The target was a nucleotidyltransferase domain-containing protein from Pseudomonadota, with the sequence: MLTEPLRELLSHFHSIKSAFVYGSVAKGTDTERSDIDLMVVGDNLNLSELYSAAQNAEMRLGRKVSPTFLSPEEWQRKASQKGSFVRKVSTLPKIFLIGSEKDLQAWASKN

The starting antibody Fv, numbered sequentially along each chain, was: VH: QITLKESGPTLVKPTQTLTLTCTFSGFSLSNSQILLSWIRQPPGKALEWLASIALGDVKLYNPSLKSRLTVTKDTSKNQVVLTMTNMDPVDTATYYCARSTPDYIDYWGQGTLVTVSS VL: DIQMTQSPSSLSTSVGDRVTITCRASQDVFNYLAWYQQKPGKAPKLLIYDADILESGVASRFSGSGSGTDFTFTISSLQPEDVATYFCQQGFRLPWTFGQGTKLEIK

The two are predicted to dock like this:
């Protein structure tokens, strides 16, 4: 499946607390030209290694992978911001690669 | 304090290769949350992102220019080098190096004007 | 690529006036929007990130708002030192893309 190469590549990163696909792929409305929208949440994420993993996944899948990175603290803070990505994504379909919806909700509720 | 300074030729002929060096201080590329980025601004036009480099060997390129761009770094000298091949008069612009996050740019160099003409 | 459309392209107004500049994205960029100030002959300077968060050391008369595709930058009371070009940048997807800028002048 489209998400299994991403799950495999990301499984090596212990700093990742949660990772999920969203957007058209998660809604099932994507085309072969659609980006794969990826969210990665974790502490002290290594951008160099994560961008490298995303690029590796792009090569294997033949699709652009568009990653977004947040810390759990940033997730928590943005959950209280009206119009933020975190607030909008909370109601949208997600395909989890690491973790679950429960993790996201736990961070948001610690406000 | 954080500084970034671009250096290199100010005049380049069509078809030549441009090499620009960014010398920076006040921060380290060992920070896994920081990118060093190259952005250009043609006279009277919008800024255009060219490339970024992070800790390790990760390099990100604007897809429209990827075949012409190379970015490298020399951490012992706090330098990042941009190379752009096959220059054309439309590439005349002020070239900036900058410190950035994945989402925005928090410090800019002063820029260097590169003119491409016969 | 995500296109950023900025308006107006230029603006001339008086000291003390409220200034409003808009930026529109061709697709949803959520709150991944930054605003920069560029004075003549100088490098750009970050004013606002995440659409509405003021960068440290930036005067409180500057503010930003919006999310999704429509964003607004405001100077509550124009000062003489605010003469500059202002532009937005989306940071949701690579390549980062920028508005064409708004030249702000004082009458």
């Amino acid at each position: 499946m489209l998400t299994e190469p991403l799950r495999e590549l990301l499984s090596h990163f212990h700093s990742i607390k949660s990772a999920f696909v969203y957007g058209s792929v998660a809604k099932g409305t994507d085309t072969e030209r659609s980006d794969i929208d990826l969210m990665v949440v974790g502490d002290n994420l290594n951008l160099s290694e994560l961008y490298s993993a995303a690029q590796n996944a792009e090569m294997r899948l033949g699709r652009k992978v568009s990653p977004t990175f947040l810390s759990p603290e940033e997730w928590q803070r943005k959950a209280s911001q009206k119009g933020s990505f975190v607030r909008k994504v909370s109601t949208l379909p997600k395909i989890f690669l690491i973790g679950s919806e429960k993790d996201l909700q736990a961070w948001a509720s610690k406000n | 304090q954080i500084t970034l300074k671009e250096s290199g030729p100010t005049l380049v002929k069509p078809t030549q290769t441009l090499t620009l060096t960014c010398t920076f201080s006040g921060f380290s590329l060992s920070n896994s949350q920081i990118l060093l980025s190259w952005i250009r601004q043609p006279p009277g036009k919008a800024l255009e992102w060219l490339a970024s480099i992070a800790l390790g060997d990760v390099k990100l390129y604007n897809p429209s220019l990827k075949s012409r761009l190379t970015v490298t770094k020399d951490t012992s000298k706090n330098q990042v080098v941009l190379t752009m091949t096959n220059m054309d008069p439309v590439d005349t612009a002020t070239y900036y190096c900058a410190r950035s996050t994945p989402d925005y740019i928090d410090y800019w160099g002063q820029g260097t004007l590169v003119t491409v003409s016969s | 690529d995500i296109q950023m459309t900025q308006s107006p392209s230029s603006l001339s107004t008086s000291v003390g006036d409220r200034v409003t500049i808009t930026c529109r994205a061709s697709q949803d960029v959520f709150n991944y929007l930054a605003w920069y100030q560029q004075k003549p002959g100088k490098a750009p300077k970050l004013l606002i990130y995440d659409a509405d968060i003021l960068e440290s050391g930036v005067a409180s008369r500057f503010s930003g708002s919006g999310s999704g595709t429509d964003f607004t930058f405001t100077i509550s009371s124009l000062q003489p030192e605010d003469v500059a070009t202002y532009f937005c940048q989306q940071g949701f997807r690579l390549p980062w893309t920028f508005g064409q800028g708004t030249k702000l002048e004082i009458k």

All structures and outcomes described here were computed, and none was measured.

The first mutant carried light-chain Asn31Asp, at a CDR-L1 position that lay against target Ser84. Computed binding went up sharply, and the mutant became the working design. The aspartate kept that contact while forming a salt bridge with target Lys78 and a hydrogen bond to the backbone of target Phe85. Elsewhere, heavy-chain Pro102 reached target Phe69, and light-chain Phe92 reached target Phe85. The gain probably came from placing a negative charge near the lysine with almost no change in shape.

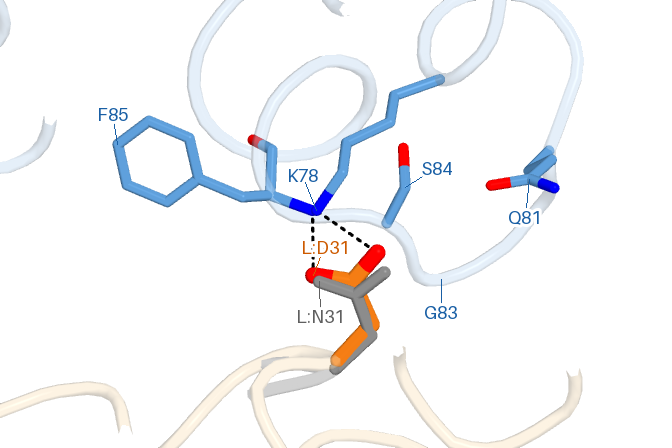
Light-chain Asn31Asp is shown with the old side chain in gray, the new one in orange and target residues, including Lys78, Ser84 and Phe85, in blue. Dashes in these pictures mark polar contacts in a single prediction; the description keeps to bonds found in a majority of the models.

Heavy-chain Leu55Ser altered a CDR-H2 residue whose backbone was hydrogen-bonded to target Ser48. The mutant was predicted to bind better, and the replacement was kept. The same backbone bond persisted, so the contacts did not explain the gain, although a small polar side chain may have suited a site where leucine had nothing on the target to pack against.

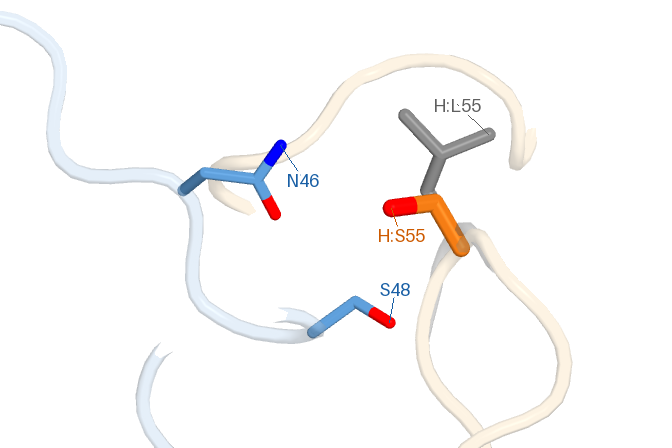
Heavy-chain Leu55Ser is shown beside target Asn46 and Ser48.

In CDR-L3, light-chain Phe92Ile replaced a ring that rested on target Phe85. Computed binding was essentially unchanged, and phenylalanine stayed. Isoleucine only grazed target Tyr22 and Thr68, while light-chain Phe30 picked up a contact with that tyrosine, perhaps compensating.

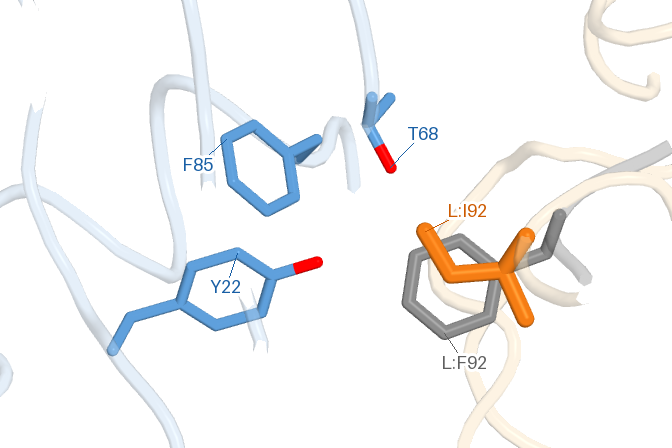
Light-chain Phe92Ile is shown with target Tyr22, Thr68 and Phe85.

Light-chain Phe30Leu changed a CDR-L1 residue lying against target Phe85 and Lys88. This mutant was a much poorer predicted binder and was discarded. Leucine touched only the phenylalanine, and three other light-chain residues lost partners: Asp28 its salt bridge to target Lys88, Ser67 its contact with target Gly83, and Phe92 its contact with target Phe85. A broad aromatic ring was probably needed to span both target side chains and seat the surrounding loops.

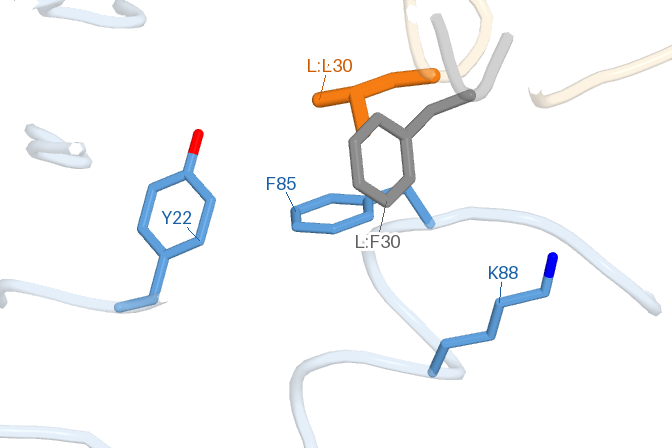
Light-chain Phe30Leu is shown with target Tyr22, Phe85 and Lys88.

The next mutant was heavy-chain Ala54Leu/light-chain Tyr32Phe. The alanine, in CDR-H2, had touched target Ser48, and the tyrosine, in CDR-L1, target Thr68 and Phe85. The double mutant was expected to be a stronger binder and became the working design. Leucine extended across target Leu47, Ser48 and Tyr51, whereas phenylalanine kept the tyrosine's partners. The added hydrophobic packing was a plausible cause, but neither replacement was tested alone, so the credit could not be assigned.

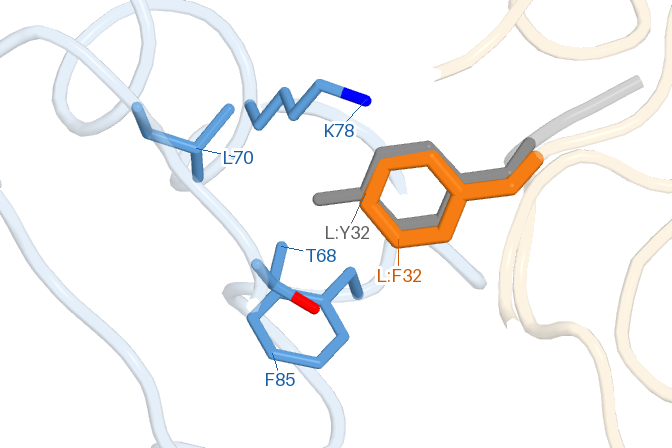
Light-chain Tyr32Phe is shown with target Thr68, Leu70, Lys78 and Phe85.

Light-chain Phe92Tyr added a hydroxyl to the CDR-L3 ring, which now lay against target Tyr22. The mutant was predicted to bind about as well as the working design and was not adopted. A hydrogen bond to the same target residue took the place of the packing, apparently an even exchange.

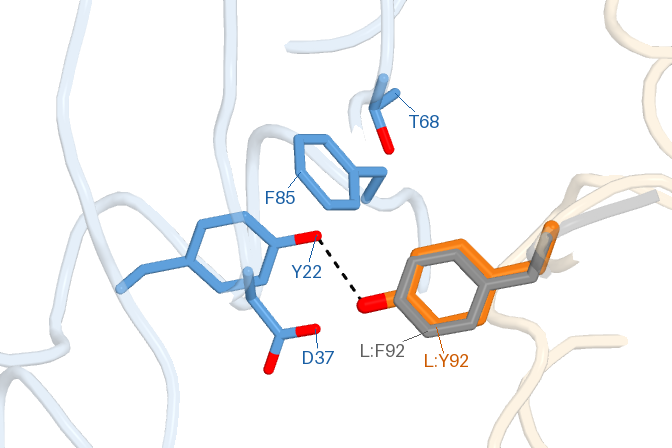
Light-chain Phe92Tyr is shown with target Tyr22, Asp37, Thr68 and Phe85.

Light-chain Phe30Tyr/Phe92Tyr put hydroxyls on two rings, the first touching target Phe85 and Lys88 and the second target Tyr22. Computed binding held level, leaving the working design in place. Light-chain Tyr30 preserved both contacts, and light-chain Tyr92 again made its hydrogen bond, suggesting that both sites had room for a hydroxyl but gained little from it.

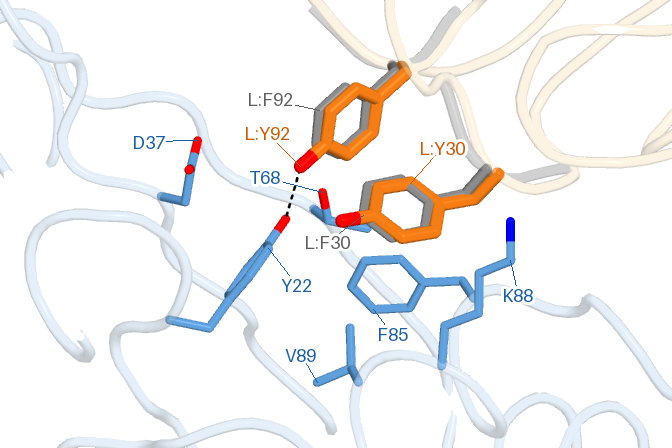
Light-chain Phe30Tyr/Phe92Tyr is shown with target residues including Tyr22, Phe85 and Lys88.

Light-chain Asp50Ser/Arg93Gln exchanged two charged residues for neutral ones. The CDR-L2 aspartate had formed salt bridges with target Arg77 and Lys78, and the CDR-L3 arginine with target Asp35 and Asp37. Computed binding went down steeply, and both replacements were dropped. Serine made no lasting contact, and glutamine merely brushed target Asp35, Asp37 and Ser66. Lost charge pairing was the likely cause, although the share of each site remained unknown.

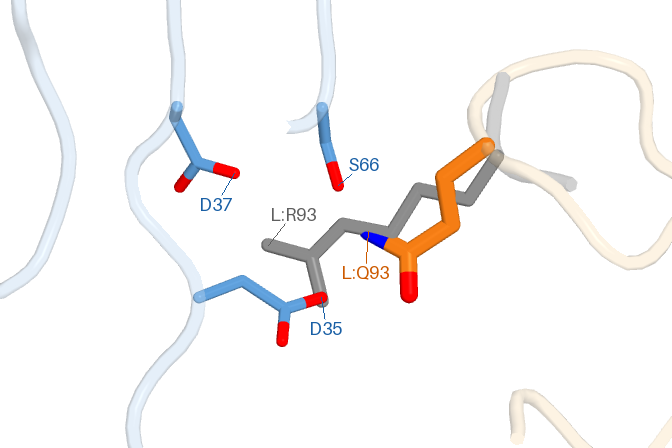
Light-chain Arg93Gln is shown with target Asp35, Asp37 and Ser66.

In CDR-H1, heavy-chain Gln33Arg replaced a side chain hydrogen-bonded to the backbone of target Leu45. The result was a comparable predicted binder, and glutamine was retained. Arginine lay against target Leu47 instead, and the backbone bond of heavy-chain Ser32 shifted from target Leu47 to Ser48. Heavy-chain Leu54 lost its contact with target Leu47, and heavy-chain Ser55 its bond to target Ser48. These gains and losses seemed to cancel.

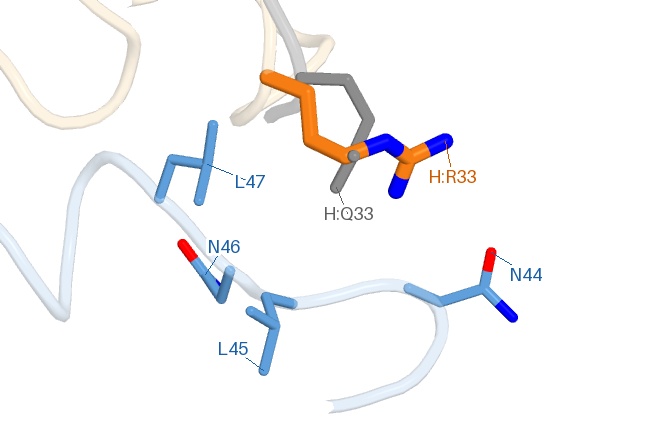
Heavy-chain Gln33Arg is shown beside target Asn44, Leu45, Asn46 and Leu47.

Heavy-chain Pro102Leu altered the CDR-H3 residue that sat against target Leu47 and Phe69. The mutant was predicted to bind far worse and was set aside. Leucine kept both partners and added target Tyr51, while heavy-chain Ser32 gained a bond to the backbone of target Leu45. However, heavy-chain Leu54 lost its contact with target Tyr51, and backbone bonds from heavy-chain Lys59 to target Gln55 and from light-chain Leu94 to target Lys64 disappeared. The larger side chain may have crowded its neighbors, and the loop may have depended on proline's rigidity.

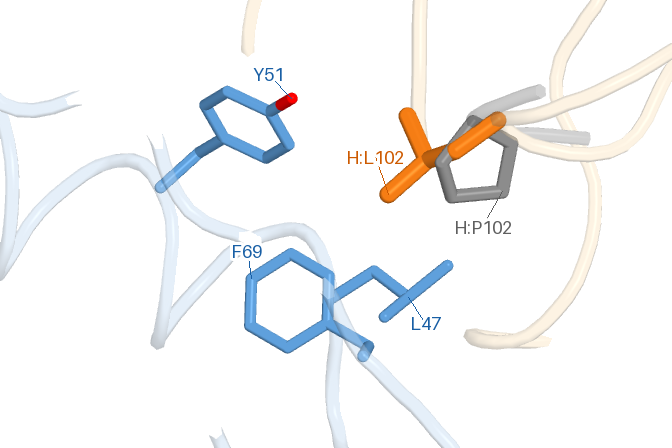
Heavy-chain Pro102Leu is shown with target Leu47, Tyr51 and Phe69.

Light-chain Phe30Tyr was then tried alone, on the ring contacting target Phe85 and Lys88. Computed binding scarcely moved, so the replacement was not carried forward. Tyrosine held both contacts, which, set against the result with leucine, suggested that the aromatic ring was what mattered.

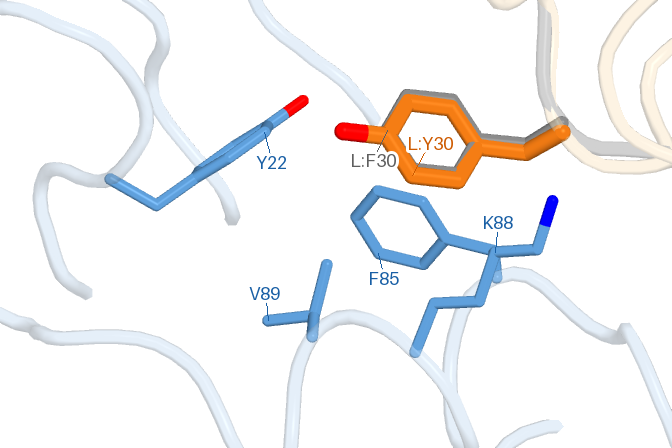
Light-chain Phe30Tyr is shown with target Tyr22, Phe85, Lys88 and Val89.

Heavy-chain Leu60Phe introduced a ring where CDR-H2 met target Tyr51. This mutant was expected to be a much weaker binder, and leucine stayed. Phenylalanine still touched the tyrosine, and heavy-chain Gln33 gained a contact with target Leu47, but heavy-chain Pro102 parted from target Phe69. The extra bulk may have shifted the heavy chain, although these modest changes did not fully explain so large a drop.

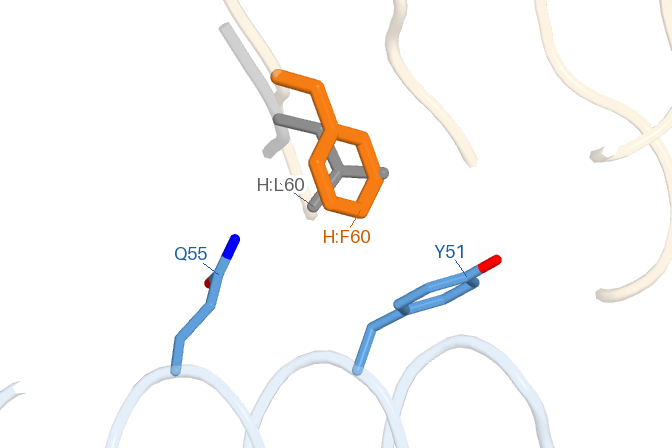
Heavy-chain Leu60Phe is shown with target Tyr51 and Gln55.

Heavy-chain Pro102Val/light-chain Phe92Leu changed both the proline on target Leu47 and Phe69 and the ring on target Tyr22. The mutant was a poorer predicted binder and was not kept. Valine retained the proline's partners, while leucine left the tyrosine and made a backbone hydrogen bond to target Thr68. Since light-chain position 92 had tolerated isoleucine, loss of the proline was the likelier cause, though this was not isolated.

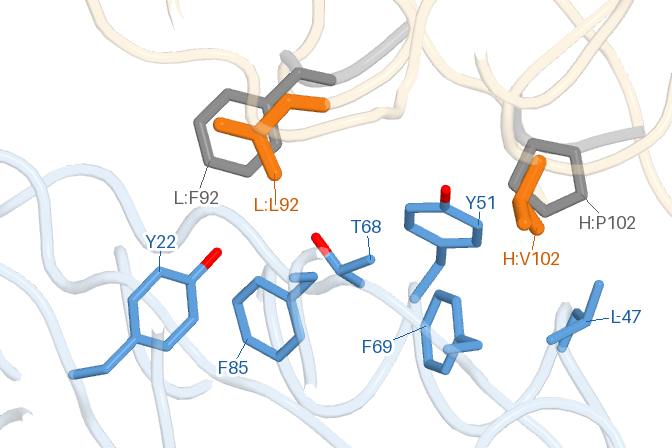
Heavy-chain Pro102Val/light-chain Phe92Leu is shown with target residues including Tyr22, Leu47, Thr68 and Phe69.

Light-chain Asp50Glu lengthened the acidic side chain paired with target Arg77 and Lys78. The mutant was predicted to bind about equally well, and aspartate remained. Glutamate preserved both salt bridges and also lay along the lysine, implying that reach mattered little as long as the charge was kept.

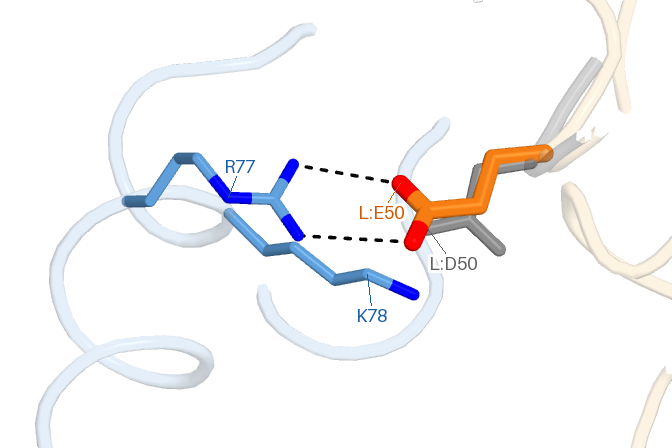
Light-chain Asp50Glu is shown with target Arg77 and Lys78.

Also in CDR-L2, light-chain Glu55Gln neutralized a residue with no persistent target contact. Computed binding stayed about the same, and the working design stood. Glutamine likewise found no partner, presumably because the position lay too far from the target.

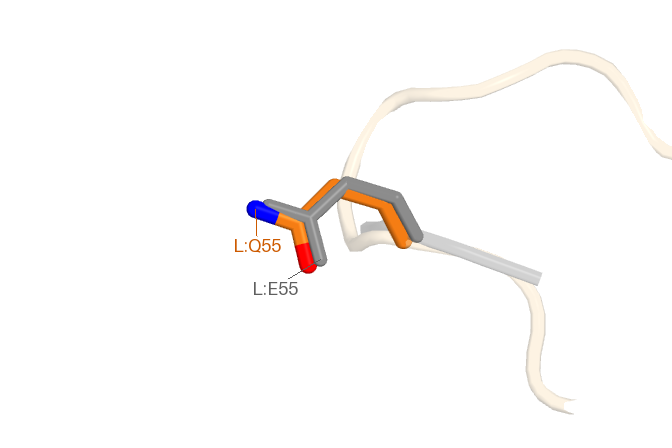
Light-chain Glu55Gln is shown with no target residue near enough to be drawn.

Heavy-chain Gln33Asp/Leu54Ile replaced the glutamine bonded to the backbone of target Leu45 and the leucine spanning target Leu47, Ser48 and Tyr51. Computed binding went down, and neither replacement was adopted. Aspartate only skimmed target Leu45 and Leu47, although heavy-chain Ser32 took up a bond to the former's backbone. Isoleucine kept target Ser48 and Tyr51 but missed Leu47. Either change could have been responsible, since a carboxylate cannot donate a hydrogen bond as an amide does, and isoleucine branches closer to the backbone than leucine.

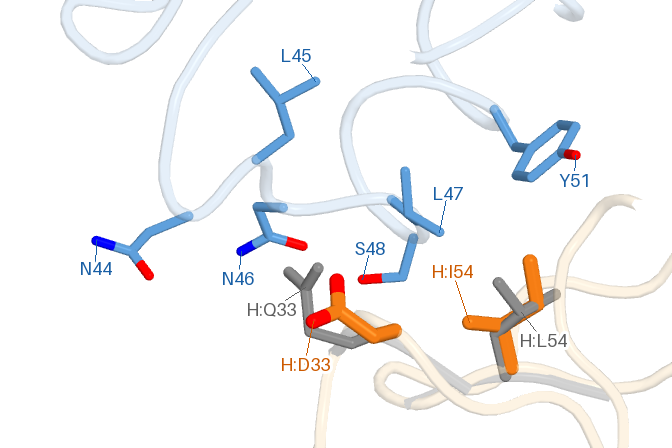
Heavy-chain Gln33Asp/Leu54Ile is shown with target residues including Leu45, Leu47, Ser48 and Tyr51.

The best design overall carried heavy-chain Ala54Leu/Leu55Ser and light-chain Asn31Asp/Tyr32Phe. It was predicted to bind far better than the starting Fv, with a confidently modelled interface, and its sequence was: VH: QITLKESGPTLVKPTQTLTLTCTFSGFSLSNSQILLSWIRQPPGKALEWLASILSGDVKLYNPSLKSRLTVTKDTSKNQVVLTMTNMDPVDTATYYCARSTPDYIDYWGQGTLVTVSS VL: DIQMTQSPSSLSTSVGDRVTITCRASQDVFDFLAWYQQKPGKAPKLLIYDADILESGVASRFSGSGSGTDFTFTISSLQPEDVATYFCQQGFRLPWTFGQGTKLEIK

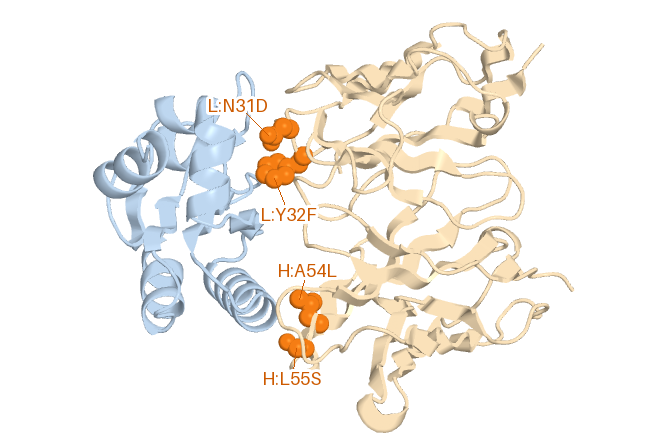
The whole final complex is shown with the target in pale blue, the binder in pale orange and the side chains that differ from the start as orange spheres.

Taken together, the predictions favored a light chain that matched the target's charges. Acidic residues at light-chain positions 31 and 50 faced target Lys78, with the latter, either aspartate or glutamate, also reaching target Arg77. Light-chain Arg93 answered target Asp35 and Asp37. Aromatic rings at light-chain positions 30 and 32 covered target Phe85, and phenylalanine and tyrosine served equally at position 30. Light-chain positions 55 and 92 tolerated the single replacements tried.

On the heavy chain, the predictions favored closely fitted nonpolar residues, Leu54, Leu60 and Pro102, over the target patch of Leu47, Tyr51 and Phe69, with a small polar serine at heavy-chain position 55. They argued against adding bulk at heavy-chain position 60, replacing heavy-chain Pro102, removing the ring at light-chain position 30, and neutralizing light-chain positions 50 and 93 together.